Biochemist: The target is a ketosteroid isomerase from Neoroseomonas, possibly one domain of it.

Target sequence: MTNLPIPDADAATKAEIIDWLERFFACVREVDFKSAYPFWHDDIVIFGTFQELVRSRQAWTDTQWSNVWPRTKDFTLDAANTEVLASGDGSMAVAILPWTSTGFHPDGSEFPRPGRATIVLQKQPDGRWLGVHSHMSLGRGVPQDSHGNRPIKAR

Starting binder, 75 residues: MKTREEVEKVVKQIFSDGLEKARNNGYSQFYSTKDDAAENVLQSAYYYIEFNGFDYDEFEYLFDDFEEEYYKIAQ

Predicted structure:
């Protein structure tokens, strides 16, 4: 008996998902909640980098985004090490990726703040990809707390 | 290259900020429990010490002091 192969996304789908990730990560780097918000389903259920299960996009924004994005910088996708899986009909994708960022100690000195993510996406009738689940974690031993104070981007 | 005294100053600041947050109920819905919030403060201090090339043992008394005070506040 032979296992089915890993359902890797085809090159076109992988390129779409990498583009989605790069655009979302740019919103994180800009601390641009308004632009980031429509990337995600309003009823999303997620694990942030520290919290237990968070329900709703609004709760995720109020807790994780507001407490992390302004306090860090340079949230960056490791695209070369990103894996993308897709369902047989191409309607769902799973992105599995390492990322990096920069944290700040209270004295303003910087430290590497790497992590990893699994993101589940659903293709909408209009062809957009929408995030429907996110699970992120920091690298082992990397502190959750960071002391940056970057402004949230105005409308 | 930071001195031990410079590192100690920052460690004291990390713990002072953690205690202030506890007094203002700052560990609420962002951290699931008071234990998780304390662990994050301790981890931040520990990481800073190691990142600057020092040994936790040199600063252990500050961690003990923080824990004692934190759990008086975060009842």
């Amino acid at each position: 008996m032979t296992n089915l192969p890993i359902p890797d996304a085809d090159a076109a789908t992988k390129a779409e998902i990498i583009d989605w990730l790069e655009r979302f990560f740019a919103c994180v780097r800009e601390v641009d909640f308004k632009s980031a918000y429509p990337f995600w389903h309003d009823d999303i259920v997620i694990f942030g980098t520290f919290q237990e299960l968070v329900r709703s996009r609004q709760a995720w924004t109020d807790t994780q985004w507001s407490n992390v994005w302004p306090r860090t910088k340079d949230f960056t996708l490791d695209a070369a090490n990103t894996e993308v899986l897709a369902s047989g009909d191409g309607s769902m994708a799973v992105a599995i990726l390492p990322w990096t960022s920069t944290g700040f100690h209270p004295d303003g000195s910087e430290f590497p703040r790497p992590g990893r993510a699994t993101i589940v996406l659903q293709k909408q009738p209009d062809g957009r990809w929408l995030g429907v689940h996110s699970h992120m974690s920091l690298g082992r031993g990397v502190p959750q707390d960071s002391h940056g104070n970057r402004p949230i981007k105005a409308r | 290259m930071k001195t031990r005294e410079e590192v100690e100053k920052v460690v004291k600041q990390i713990f002072s900020d953690g205690l202030e947050k506890a007094r203002n109920n700052g560990y609420s819905q962002f951290y699931s429990t008071k234990d998780d919030a304390a662990e994050n403060v301790l981890q931040s201090a520990y990481y800073y010490i190691e990142f600057n090339g020092f040994d936790y043992d040199e600063f252990e008394y500050l961690f003990d002091d923080f824990e004692e005070e934190y759990y008086k506040i975060a009842q």

Where is the site?

Structural biologist: It spans target loops around Phe50, Pro106 and Pro143, strand residues including His105, and a helical patch from Asp62 to Arg71. All structures and binding effects here come from a model, not from measurement.

Biochemist: The first step makes the binder replacements Phe30→Asn/Ser44→Arg. What happens?

Structural biologist: The variant is predicted to bind far worse, with no reliable pose. Phe30, in helix 2, originally rests against target Gln51, Thr63, Asn67 and Gln144, while Ser44, in helix 3, grazes the target. Losing the ring or adding a bulky charge could be responsible.

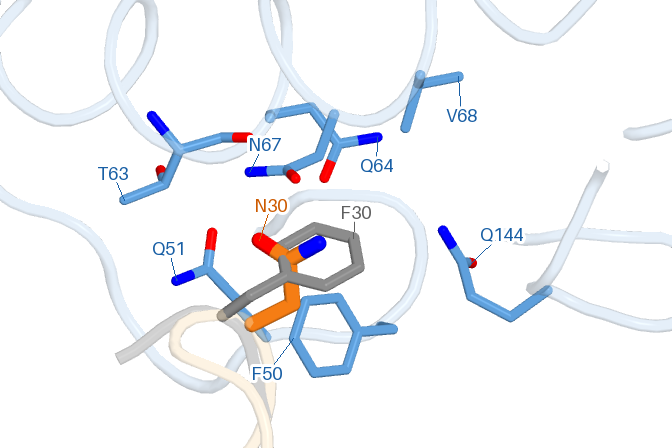
Phe30→Asn overlaid on the earlier pose near target Thr63 and Asn67, with the old side chain gray, the new orange and target residues blue. Here and below, any dashes link polar atoms that lie close in one sampled model; only those that persist from model to model count as bonds in the text.

Biochemist: And Asn40→Gln/Ser44→Tyr, both in helix 3?

Structural biologist: Predicted binding is about the same. Tyr44 hydrogen-bonds to target His105 and lies against Pro143, Asp145 and His147, but Gln40 loosens the contact with target Gln144. These may cancel, and the start remains the current lead.

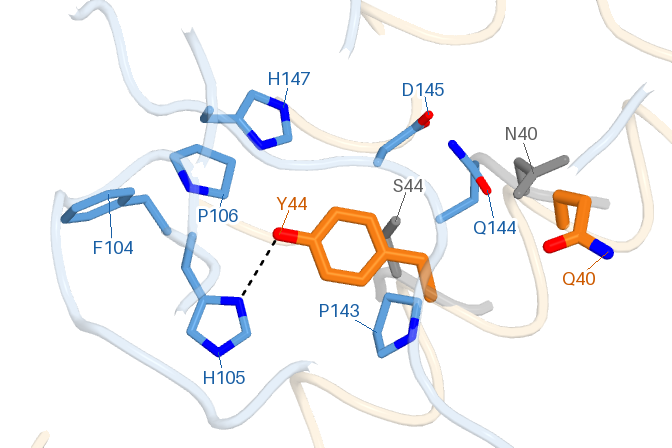
Asn40→Gln/Ser44→Tyr beside target His105, Pro143 and Gln144.

Biochemist: What about Val10→His/Ile14→Phe in helix 1?

Structural biologist: It is predicted to bind far worse and finds no dependable pose. Both original side chains nestle against target Pro106, with Val10 also touching Asp107, so larger rings may not fit.

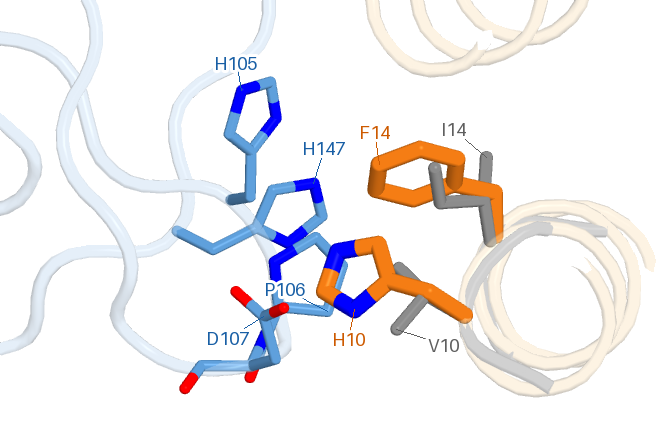
Val10→His/Ile14→Phe overlaid on the earlier pose by target Pro106 and Asp107.

Biochemist: Phe30→His/Tyr48→Phe?

Structural biologist: The model expects far worse binding, and placement is uncertain. Histidine makes position 30 smaller and more polar, while phenylalanine removes the helix 3 hydroxyl that bonds to target Asp107. This pair cannot separate the two.

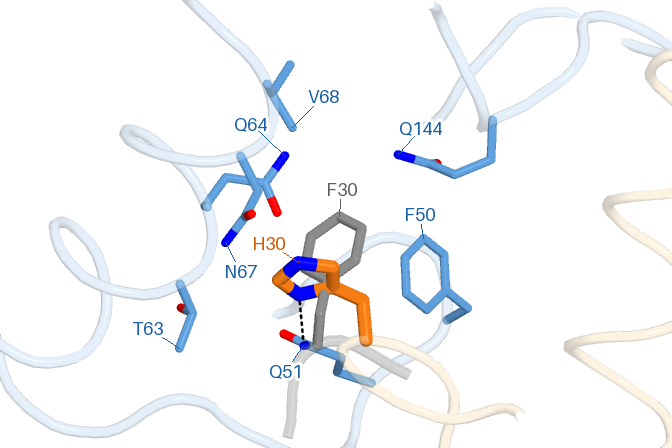
Phe30→His near target Gln51, Thr63 and Asn67.

Biochemist: How does Asn40→Arg/Val41→Ala fare?

Structural biologist: Predicted binding hardly changes. Arg40 keeps the contact with target Gln144, reaches Phe50 and forms a salt bridge with Asp145, which Ala41 no longer brushes. Binder Tyr31 loses its hydrogen bond to that aspartate, perhaps offsetting the gain.

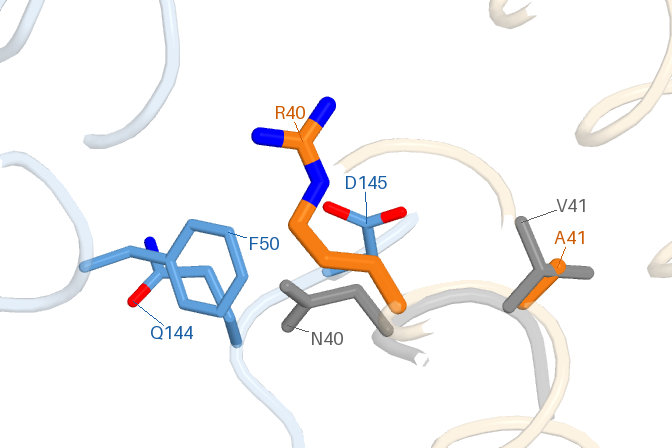
Asn40→Arg/Val41→Ala with target Phe50, Gln144 and Asp145.

Biochemist: Next is Gln29→Phe/Tyr31→His.

Structural biologist: That is predicted to bind worse, without a trustworthy pose. Gln29, in helix 2, only skims the target, whereas loop residue Tyr31 touches target Phe50 and bonds to Asp145. Either replacement might unsettle this region.

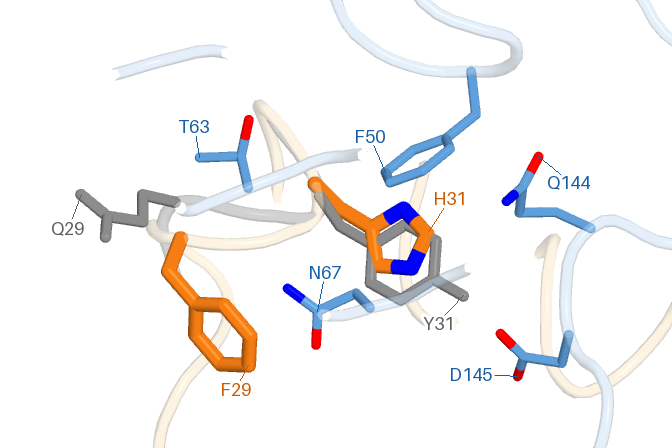
Gln29→Phe/Tyr31→His near target Phe50, Thr63 and Asp145.

Biochemist: And Phe51→Glu, in helix 3?

Structural biologist: It is predicted to bind far better and becomes the current lead. The binder trades ring contact with target Phe111 for a hydrogen bond to His105, and its Gln13 now meets target Pro106. A carboxylate may suit the histidine better than a nonpolar ring does.

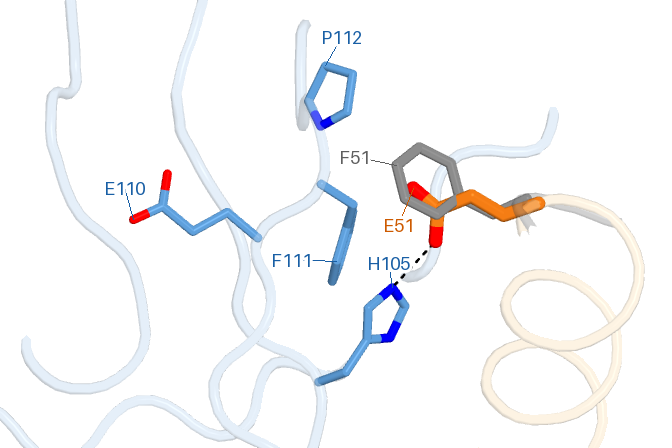
Phe51→Glu beside target His105 and Phe111.

Biochemist: On that design, what does Lys21→Glu do in helix 1?

Structural biologist: Binding is predicted to be worse, so Lys21 stays. The lysine sits near the like charge of target Arg71, yet glutamate finds no steady partner. Binder Phe30 also loses contact with target Gln51, Gln64 and Gln144, which may outweigh any relief from repulsion.

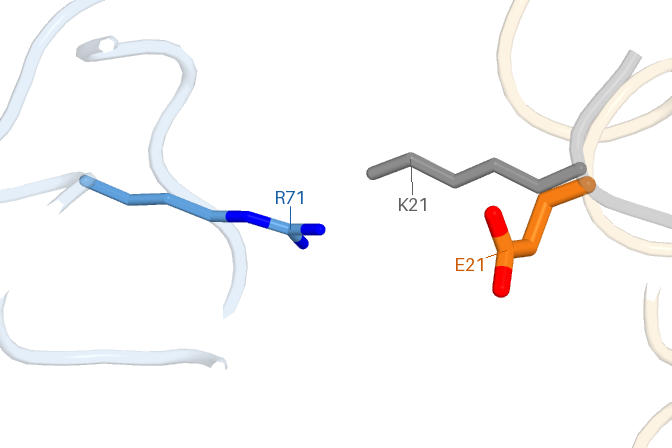
Lys21→Glu near target Arg71.

Biochemist: Ser32→Ile/Val41→Ser?

Structural biologist: This pair is predicted to bind better and is carried forward. Loop position 32 moves from target Glu52 to Phe50, a natural partner for nonpolar isoleucine. Position 41 still only brushes target Asp145, but binder Lys21 gains a salt bridge there. Neither replacement can take sole credit.

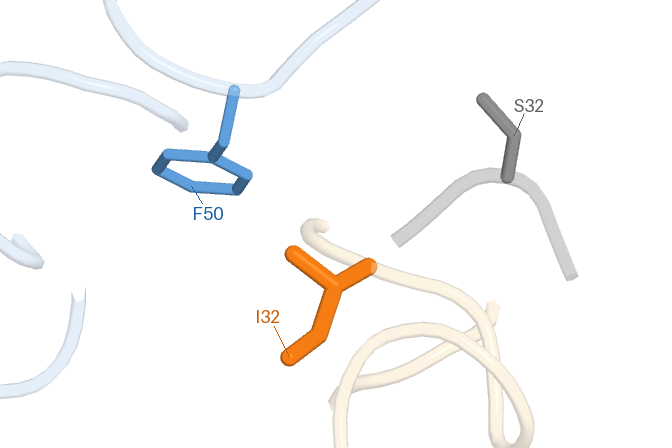
Ser32→Ile at target Phe50, with the old binder overlaid on the new pose.

Biochemist: What follows from Glu51→Gln?

Structural biologist: The model predicts worse binding. Glutamine keeps the hydrogen bond to target His105 and adds one to the Glu110 backbone, while binder Gln43 lets go of target Val142 and Pro143. Hydrogen bonding alone seems insufficient at this position, and the negative charge may matter.

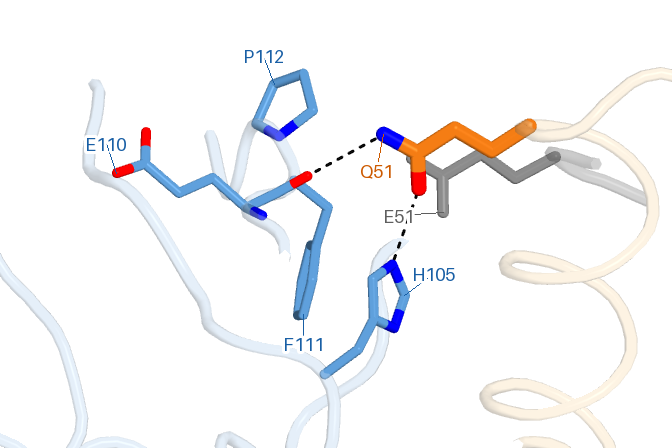
Glu51→Gln with target His105 and Glu110.

Biochemist: And Tyr31→Asp?

Structural biologist: It is predicted to bind about as well as the current lead, which stands. Contact with target Thr63 goes, but the hydrogen bond from the binder backbone to target Gln51 survives. The ring appears dispensable here.

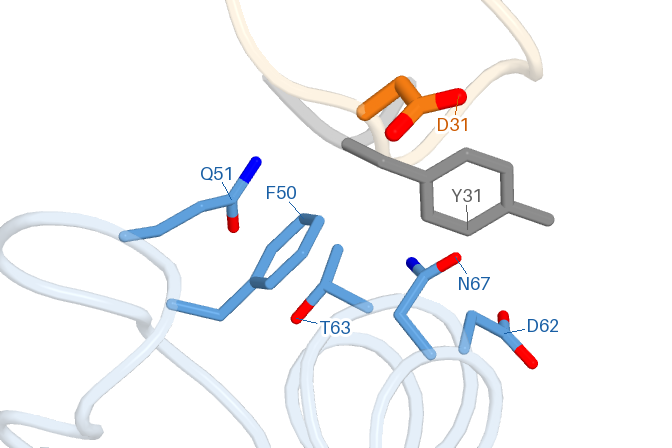
Tyr31→Asp near target Gln51 and Thr63.

Biochemist: Then Asp17→Glu/Asn40→Lys?

Structural biologist: Predicted binding is far worse, with no credible pose. Asp17, in helix 1, hardly reaches target His147, while Asn40 lies against Gln144 and bonds to Asp145. Arginine was tolerated at 40 in an earlier pair, so the contacts offer no clear explanation.

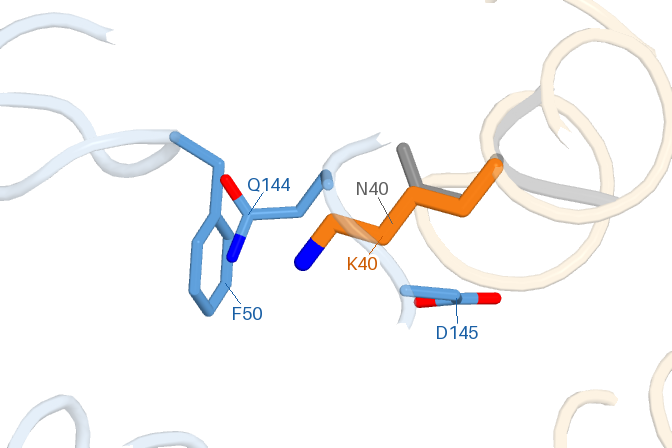
Asn40→Lys overlaid on the earlier pose by target Gln144 and Asp145.

Biochemist: What about Lys21→Glu/Glu51→Lys?

Structural biologist: The pair is predicted to bind worse. Position 21 swaps its salt bridge from target Asp145 to Arg71, and Lys51 bonds to target His105 and the Glu110 backbone. Despite those contacts, the result agrees with the earlier steps favoring Lys21 and Glu51.

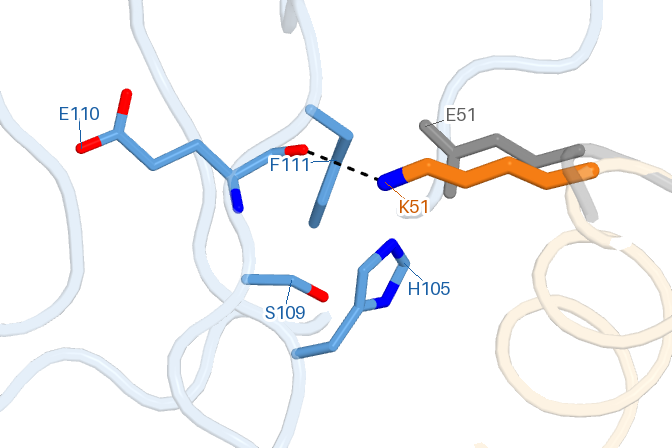
Glu51→Lys beside target His105 and Glu110.

Biochemist: Tyr48→Phe by itself?

Structural biologist: Predicted binding is essentially unchanged, and Tyr48 stays. The ring still lies on target His105, and losing the bond to Asp107 seems to cost little. That casts suspicion on Phe30→His in the earlier pair, though the background differs.

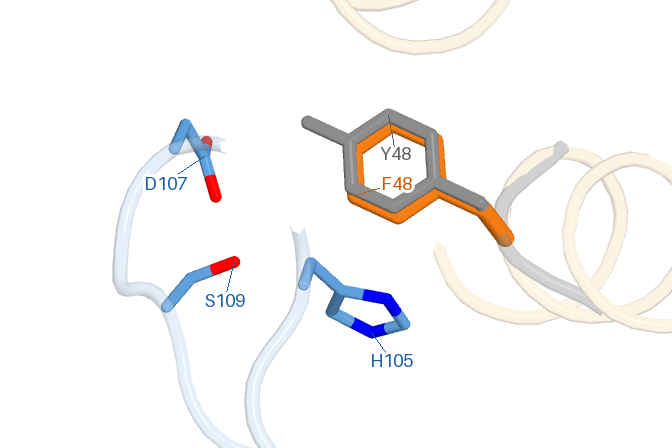
Tyr48→Phe with target His105 and Asp107.

Biochemist: And Gln13→Val/Gln43→Met?

Structural biologist: It is predicted to bind comparably and is not kept. Valine preserves the helix 1 contact with target Pro106. In helix 3, methionine gives up target Pro143 and the backbone bonds to Val142 and Gln144 for contact with Gly141, which may compensate.

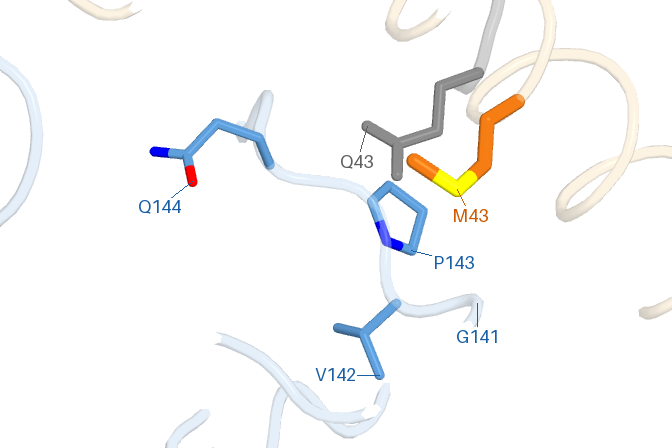
Gln43→Met along target Gly141 to Gln144.

Biochemist: Asp17→Leu/Phe30→Tyr?

Structural biologist: This is predicted to bind better and becomes the current lead. Leu17 brings a nonpolar surface to target Pro106. Phe30 had come to merely graze target Thr63, whereas Tyr30 lies against Asn67 and Arg71 and hydrogen-bonds to the arginine. Either or both could help.

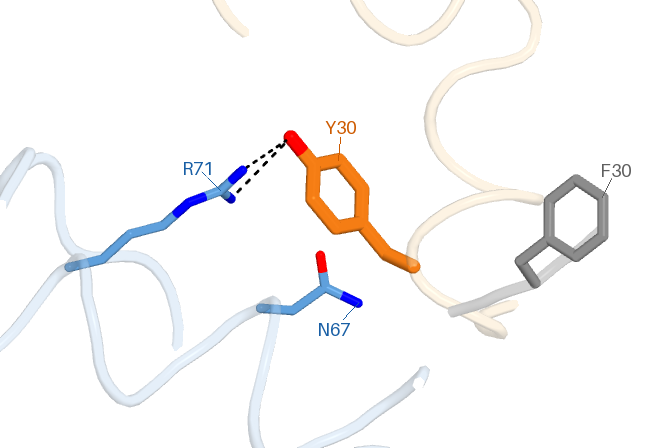
Phe30→Tyr at target Asn67 and Arg71, with the old binder overlaid on the new pose.

Biochemist: Which design is best overall?

Structural biologist: That one, carrying Asp17→Leu/Phe30→Tyr/Ser32→Ile/Val41→Ser/Phe51→Glu. It is predicted to bind far better than the start, with a confidently modelled interface.

Final sequence: MKTREEVEKVVKQIFSLGLEKARNNGYSQYYITKDDAAENSLQSAYYYIEENGFDYDEFEYLFDDFEEEYYKIAQ

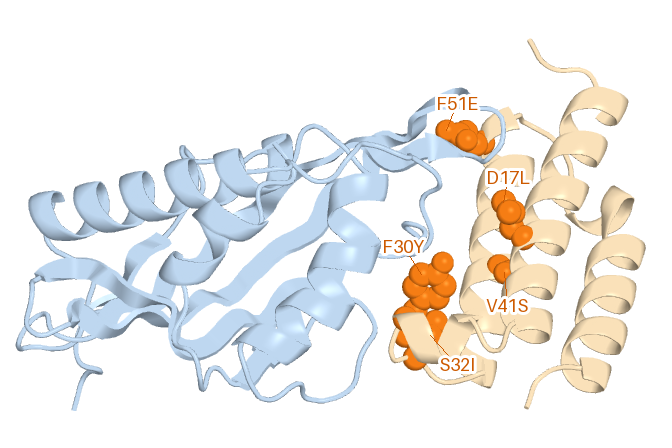
The final complex, with the target pale blue, the binder pale orange and side chains that differ from the start as orange spheres.

Biochemist: So what does this target want from a binder?

Structural biologist: Most clearly, the predictions favor glutamate at binder position 51, facing target His105, and lysine at 21, which pairs with target Asp145. From paired replacements, they also favor aliphatic side chains at 14 and 17 against target Pro106, valine at 10 by Asp107, isoleucine at 32 against Phe50, and tyrosine at 30 toward Arg71.

Helix 3 supplies much of the rest. Asn40 and Gln43 meet the target loop around Gln144, while Tyr48 and the untested Tyr47 lay their rings on target His105. Position 31 and the hydroxyl at 48 look negotiable.

The predictions argue against removing the negative charge at 51 or placing one at 21. Less certainly, they disfavor rings at 10 and 14, smaller polar residues at 30, and Glu17 together with Lys40. Extra contacts alone do not reliably improve predicted binding.